Engineer: A tyrosine on a loop stands out in this site, which is otherwise made mostly of strands. The target is a DUF1934 domain-containing protein from Lactobacillaceae, and the binder is a 64-residue helical miniprotein.

Target: MSRSQEIQVKLTTKIVQDEQVNNHLIENSGTMQINDDRIVIEFWDSNSEGDFLIRFDLLNEGGVLLNRSSKDRQNMSDFYFQEGQEKEVLYKTVYGTTNMVAETQDIKFEIDSNFESGQVEINYRLFNQQELLGEYNLRLIFSV

Starting binder: MIASKLAKFLLEPIVELRRRRKGRRAKTSEEIEEIAKALFILLRVFGYDVSYEEVKEFVEEYFK

Predicted starting complex, target first:
Amino acid sequence: MSRSQEIQVKLTTKIVQDEQVNNHLIENSGTMQINDDRIVIEFWDSNSEGDFLIRFDLLNEGGVLLNRSSKDRQNMSDFYFQEGQEKEVLYKTVYGTTNMVAETQDIKFEIDSNFESGQVEINYRLFNQQELLGEYNLRLIFSV
Amino acid sequence: MIASKLAKFLLEPIVELRRRRKGRRAKTSEEIEEIAKALFILLRVFGYDVSYEEVKEFVEEYFK
Repeated sequence: MSRSQEIQVKLTTKIVQDEQVNNHLIENSGTMQINDDRIVIEFWDSNSEGDFLIRFDLLNEGGVLLNRSSKDRQNMSDFYFQEGQEKEVLYKTVYGTTNMVAETQDIKFEIDSNFESGQVEINYRLFNQQELLGEYNLRLIFSV
Repeated sequence: MIASKLAKFLLEPIVELRRRRKGRRAKTSEEIEEIAKALFILLRVFGYDVSYEEVKEFVEEYFK
């Protein structure tokens, strides 16, 4: 039986494209579930224009799964980050799917041995058929 | 106003699907706002957080 507990979450996203820099910060409460093979962190990004559910799966072998979905689940994206790897981004929208590839440059984990706090930093680039769409830095910080 | 290849990449399927369904290009401010709301959702799903007003300006420029 997995353990689940309430956490505080801070997610910082930095996006760089064509000399433009966009920064986003989400601070919220969320949940952390610890299973045999992963840590699952889930929280809402809520704003005046809608609610989006964000889920991180931090895998024992060092990969990270990231899902973002709209509240009605009609629009979702799935990223699978593995350091040094290129992976197709899976997504579903009412407007169809497209070819997007995420190239993971690096992943850094710093998680307490008692799982009371930690952080994960992911640097990746997003492409459409060899065209760079943007460079991303994600930093997830969590604490009980 | 955003200048993003991701925003343009996500906008084009929205515009094309809507054009095929409606039989014409979007024209009114209400139609353009519907497209901007759709793009805003997709940008958030891909973690590109800009304000709705920035997205609306981007879409309006596309249709000028």

Analyst: That is target Tyr95. Every structure and binding effect here is computed, with nothing measured. Each variant is built on and compared with the baseline, the best design so far.

Engineer: In the binder's second helix, Arg44 forms a salt bridge with target Asp45 and rests on Phe52. What does p.Arg44Tyr do?

Analyst: The modelled interface deteriorates, and the binder has no reliable placement. Tyrosine cannot form the salt bridge, which may matter in this starting design.

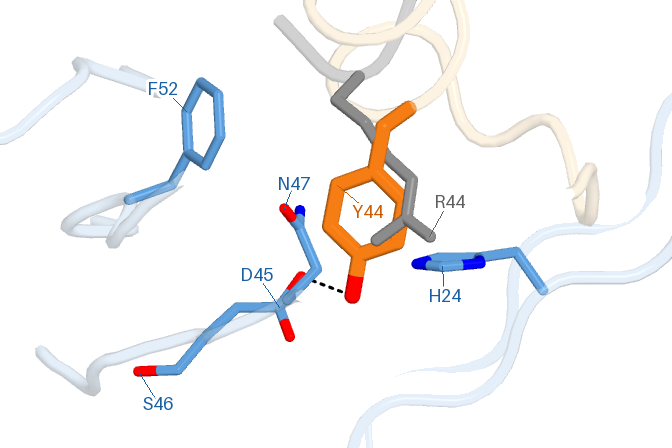
Position of p.Arg44Tyr near target Asp45 and Phe52, with the old side chain gray, the new one orange and target residues blue. Dashes in these pictures mark polar contacts in a single prediction; the description keeps to bonds found in a majority of the models.

Engineer: What about p.Tyr52Glu, in the third helix? Binder Tyr52 lies against target Glu49.

Analyst: It is predicted to impair binding and leaves the pose uncertain. Replacing a ring with a negative charge beside another glutamate plausibly causes repulsion.

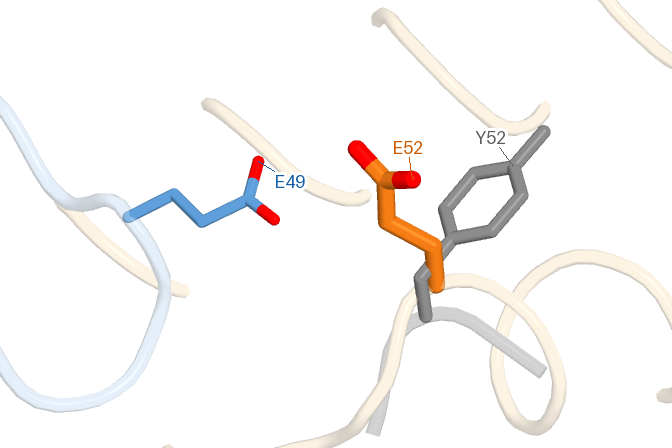
Position of p.Tyr52Glu with target Glu49.

Engineer: Binder Phe46, in the second helix, nestles among target Ser77, Phe79, Tyr91 and Met100. How does p.Phe46Tyr fare?

Analyst: The modelled interface deteriorates, with no dependable pose to inspect. This mostly nonpolar pocket may lack room or a partner for the hydroxyl.

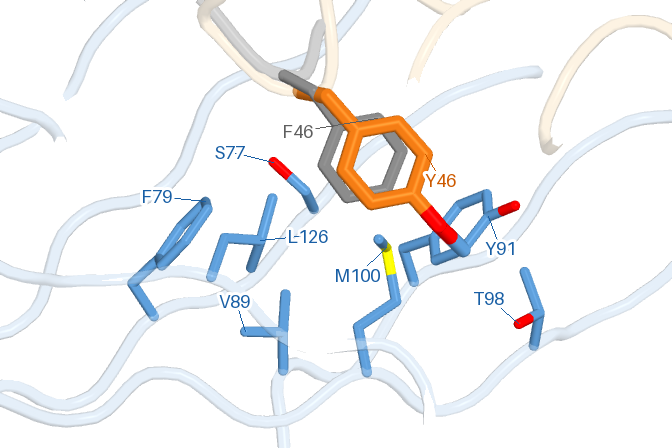
Position of p.Phe46Tyr among target Ser77, Phe79, Tyr91 and Met100.

Engineer: In the first helix, Leu6 touches target Met100, Leu126 and Leu133, while Phe9 touches Thr98, Met100, Asn128 and Leu133. What happens with p.Leu6Phe + p.Phe9Trp?

Analyst: Together they are predicted to impair binding, and the docking becomes doubtful. Larger rings may crowd the patch, though this pair cannot show which is responsible.

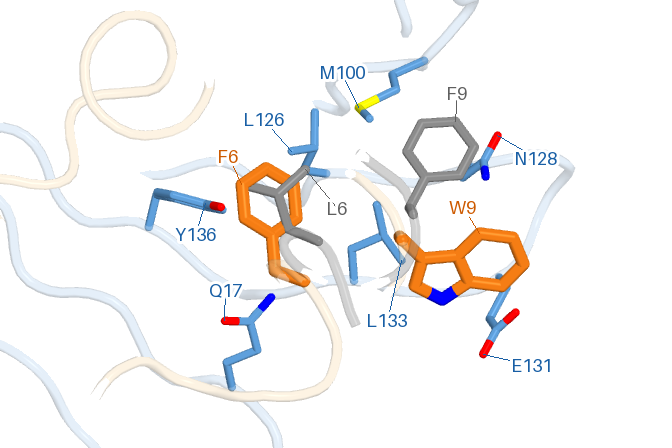
Positions of p.Leu6Phe + p.Phe9Trp near target Met100, Leu126, Asn128 and Leu133.

Engineer: And p.Leu6Ala, shortening that same leucine?

Analyst: The modelled interface deteriorates, and no clear pose emerges. Alanine is probably too short to cover the target's hydrophobic side chains there.

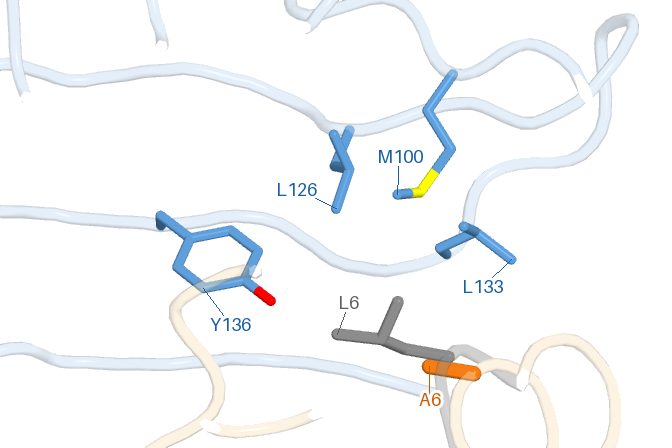
Position of p.Leu6Ala near target Met100, Leu126 and Leu133.

Engineer: Binder loop residue Gly47 only grazes target Thr13, Ile15, Arg68 and Tyr136. What comes of p.Gly47Arg?

Analyst: Predicted binding is about unchanged, so the baseline stays. The pose shifts, and the arginine touches target Ile15, hydrogen-bonds to His24, makes a backbone hydrogen bond with Asn22 and pairs with Asp45. Its closeness to positively charged target Arg68, along with packing lost elsewhere, may cancel those gains.

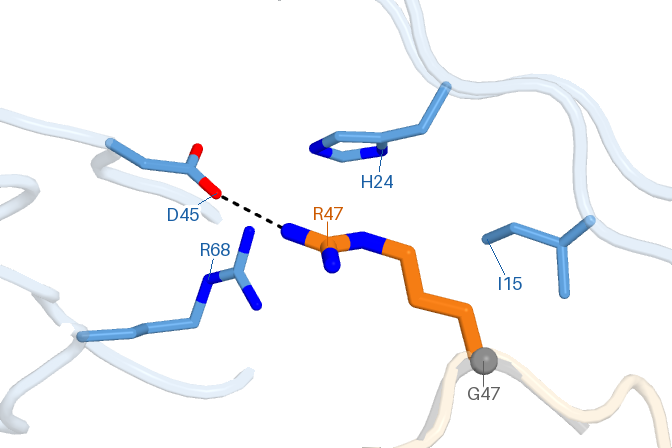
View of p.Gly47Arg with target Ile15, His24, Asp45 and Arg68, the old binder laid onto the new pose.

Engineer: Ile14, in the binder's first helix, leans on target Tyr95. How does p.Ile14Trp do?

Analyst: The modelled interface deteriorates sharply, and the binder's position is unresolved. Tryptophan may be too bulky to fit between the helix and that loop.

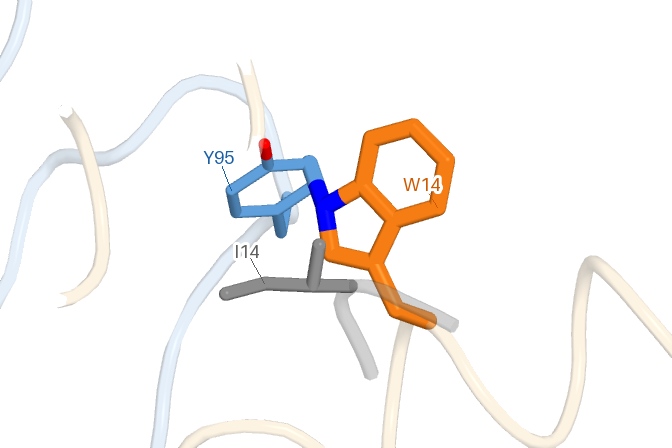
Position of p.Ile14Trp with target Tyr95.

Engineer: In the second helix, Ile41 and Val45 both touch target Phe52 and Asn75. The valine also meets Met76 and Ser77, with a backbone hydrogen bond to the latter. What about p.Ile41Leu + p.Val45Ser?

Analyst: The pair is predicted to impair binding severely, leaving no trustworthy pose. Serine offers less nonpolar surface and leucine changes the shape, so either or both could be responsible.

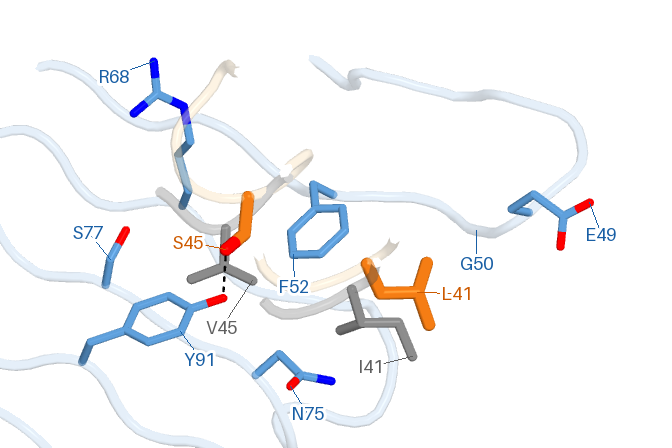
Positions of p.Ile41Leu + p.Val45Ser near target Phe52, Asn75 and Ser77.

Engineer: What if that valine changes alone, with p.Val45Ala?

Analyst: The modelled interface deteriorates, again without a settled pose. Alanine could still make the backbone bond, so lost side-chain packing is the likelier cause.

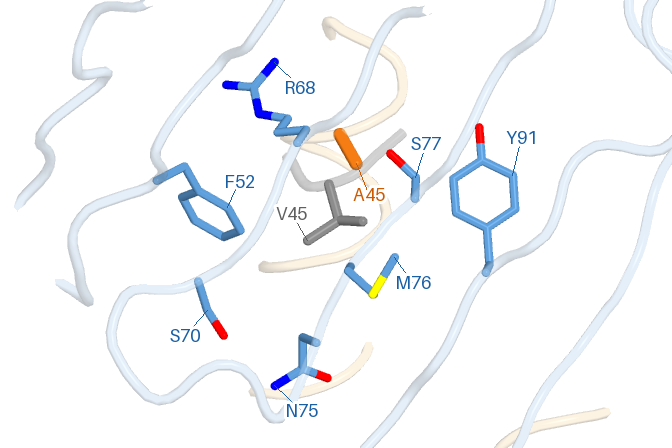
Position of p.Val45Ala near target Phe52, Asn75, Met76 and Ser77.

Engineer: Arg21, in the binder's first helix, has no lasting target contact, and its loop residue Asp49 touches and hydrogen-bonds to target His24. What does p.Arg21Asp + p.Asp49Tyr give?

Analyst: The modelled interface improves, and this becomes the baseline. Binder Tyr49 spreads across target Thr13, His24 and Ile26, hydrogen-bonds to Arg68 and makes a backbone hydrogen bond with Asn22. Binder Lys5 also gains a salt bridge to target Asp18, while binder Asp21 makes no steady contact. The ring's wider coverage is a plausible explanation, but neither mutation is tested alone.

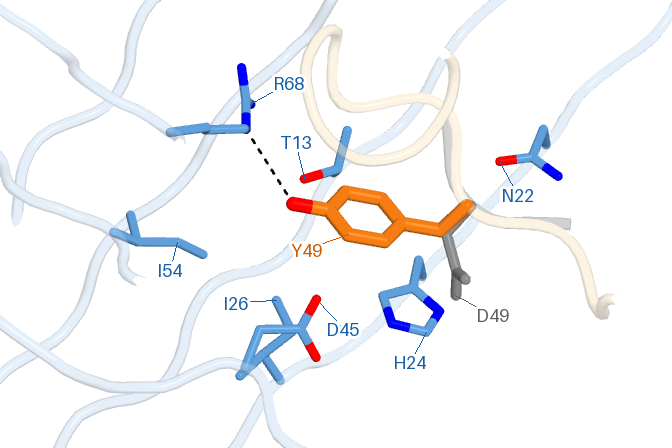
View of p.Asp49Tyr with target Thr13, Asn22, His24, Ile26 and Arg68.

Engineer: Binder Leu6 now rests on target Leu133. How does p.Leu6Phe fare by itself?

Analyst: It is predicted to impair binding. The ring reaches target Leu126 as well as Leu133, but binder Phe46 loses a backbone hydrogen bond to target Tyr136. Extra bulk may disturb the neighboring fit. Taken with the alanine result, this suggests leucine is about the size needed.

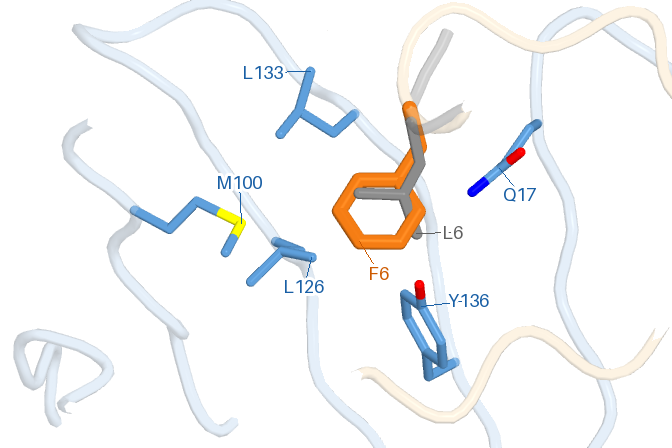
View of p.Leu6Phe with target Leu126, Leu133 and Tyr136.

Engineer: Pro13, within the binder's first helix, just brushes target Tyr95. What does p.Pro13Ser do?

Analyst: The modelled interface improves greatly, making this the baseline. The serine sits against target Tyr91 and hydrogen-bonds to it. Binder Leu6, Leu10 and Leu17 gain packing on target Tyr136, Tyr91 and Gly96, respectively. Some contacts go, including the salt bridge from binder Arg44 to target Asp45. Proline lacks the backbone NH that a helix uses for hydrogen bonding, so replacing it may help the helix settle, besides supplying a hydroxyl.

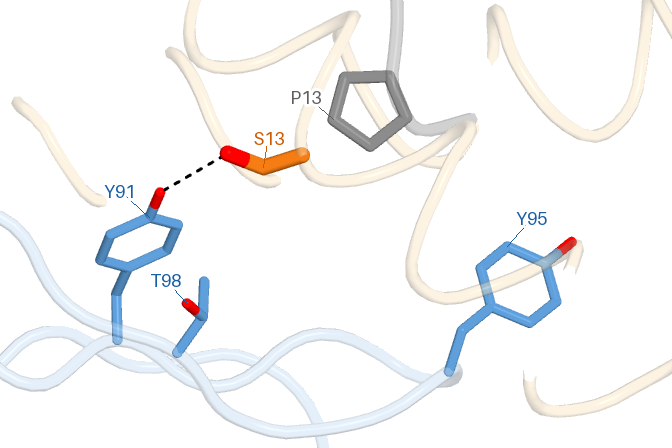
View of p.Pro13Ser with target Tyr91, Tyr95 and Thr98.

Engineer: Binder Val45 now touches target Arg68 as well as Phe52, Asn75, Met76 and Ser77. And p.Val45Met?

Analyst: The modelled interface holds roughly level, so the mutation is not kept. Methionine adds contact with target Ser69 and a backbone hydrogen bond with Arg68, while it and binder Phe46 both lose packing on target Ser77. The position seems to tolerate extra length better than shortening.

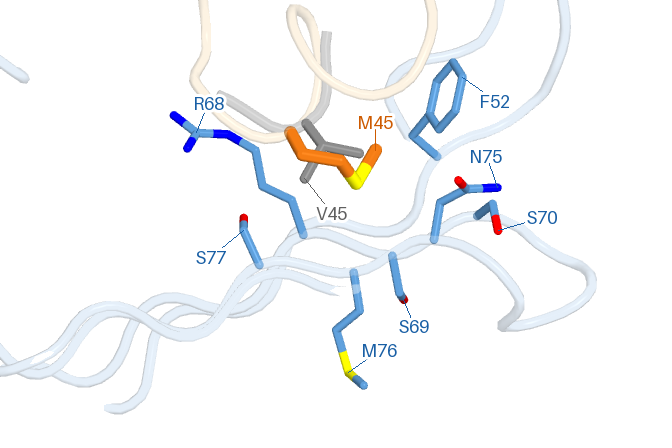
View of p.Val45Met with target Phe52, Arg68, Ser69, Asn75 and Ser77.

Engineer: Binder Arg44 now pairs with target Glu49, hydrogen-bonds to Asn47 and lies on Phe52. What about changing it and the neighboring valine, with p.Arg44Tyr + p.Val45Met?

Analyst: Predicted binding hardly moves, and the baseline stands. The methionine makes the same contacts as before. The tyrosine covers target Phe52 and Asp45 and hydrogen-bonds to the aspartate, which binder Tyr49 stops touching. Since p.Arg44Tyr impairs predicted binding in the starting design, its effect apparently depends on the surrounding sequence.

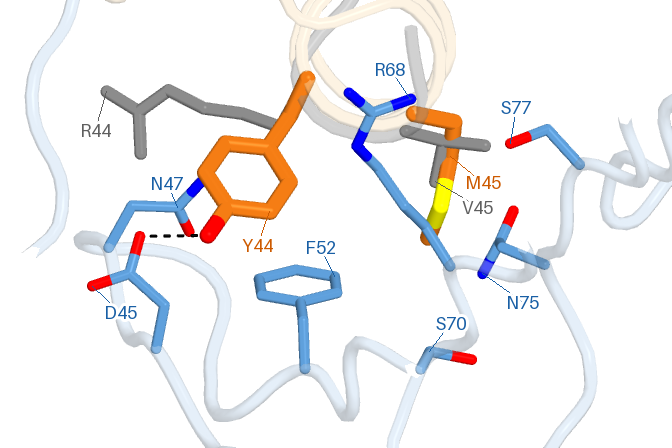
View of p.Arg44Tyr + p.Val45Met with target Asp45, Asn47, Phe52 and Arg68.

Engineer: Binder Tyr48, in the loop, lies over target Ile15 and Asn22. What follows from p.Tyr48Ser?

Analyst: The modelled interface deteriorates. Serine scarcely reaches target Ile15, and the backbone hydrogen bonds from binder Phe46 to target Tyr136 and from binder Tyr49 to target Asn22 disappear. The ring probably braces this stretch against the strands.

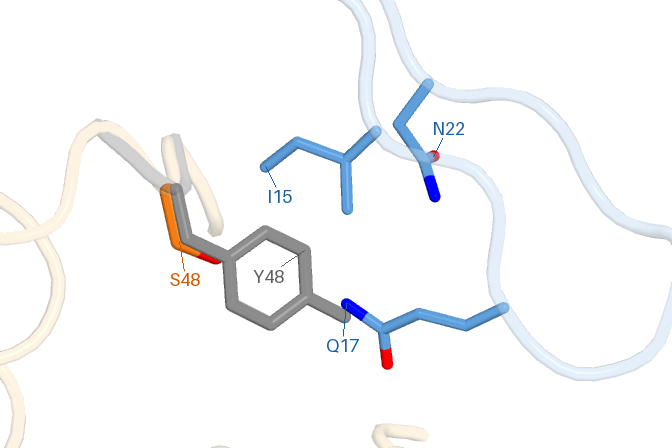
View of p.Tyr48Ser with target Ile15, Gln17 and Asn22.

Engineer: Near the binder's N-terminus, Ser4 hydrogen-bonds to target Gln17. How does p.Ser4Thr do?

Analyst: It makes little difference to predicted binding and is not carried forward. Threonine keeps the bond and adds packing on target Gln17, while binder Arg44 loses its hydrogen bond to target Asn47. Either small hydroxyl side chain seems to serve.

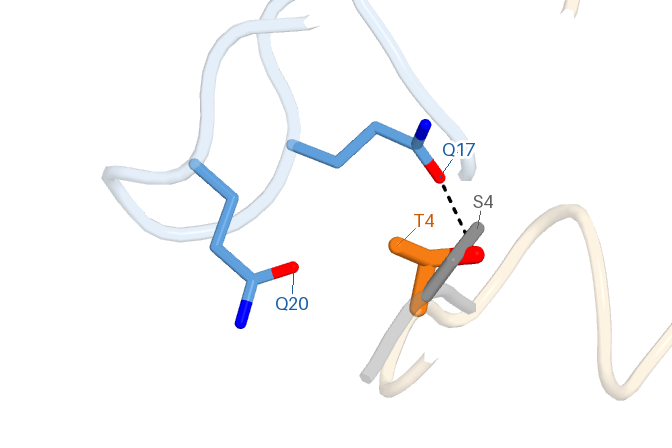
View of p.Ser4Thr with target Gln17 and Gln20.

Engineer: Which design is best overall?

Analyst: The one carrying p.Pro13Ser + p.Arg21Asp + p.Asp49Tyr. Its modelled interface is greatly improved over the start, and its pose is predicted with confidence.

Final binder: MIASKLAKFLLESIVELRRRDKGRRAKTSEEIEEIAKALFILLRVFGYYVSYEEVKEFVEEYFK

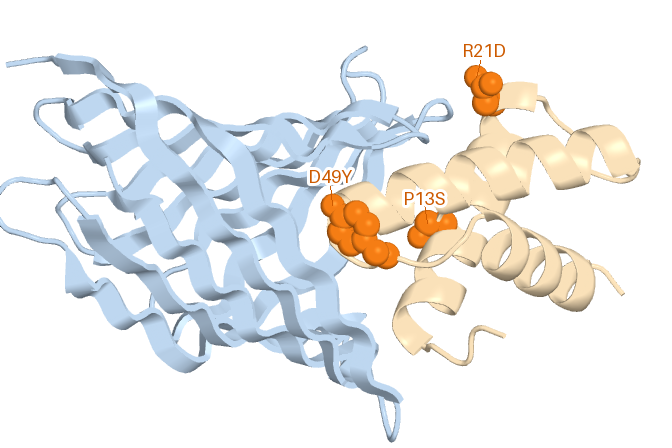
The whole final complex, with the target pale blue, the binder pale orange and side chains that differ from the start as orange spheres.

Engineer: So what does this target want from a binder?

Analyst: The predictions favor closely fitted hydrophobic side chains on both contacting helices. On the first, Leu6 and Phe9 cover the patch around target Leu133, and Ile14 and Leu17 meet target Tyr95. Binder position 13 does much better with serine, which bonds to target Tyr91, than with proline. On the second, Phe46 fills the pocket by target Phe79 and Met100, while Ile41 and Val45 cover target Phe52 and Asn75, with methionine an acceptable substitute for the valine.

In the binder's loop, they favor Tyr48 over target Ile15, and probably Tyr49 beside target His24, though that tyrosine is only seen together with Asp21. At the edges, serine or threonine suits binder position 4, and arginine is the safer choice at 44, facing the target's acidic residues. They argue against shrinking binder positions 6, 45 or 48, putting large rings at 6 or 14, adding a hydroxyl to Phe46, or placing a negative charge at 52 beside target Glu49.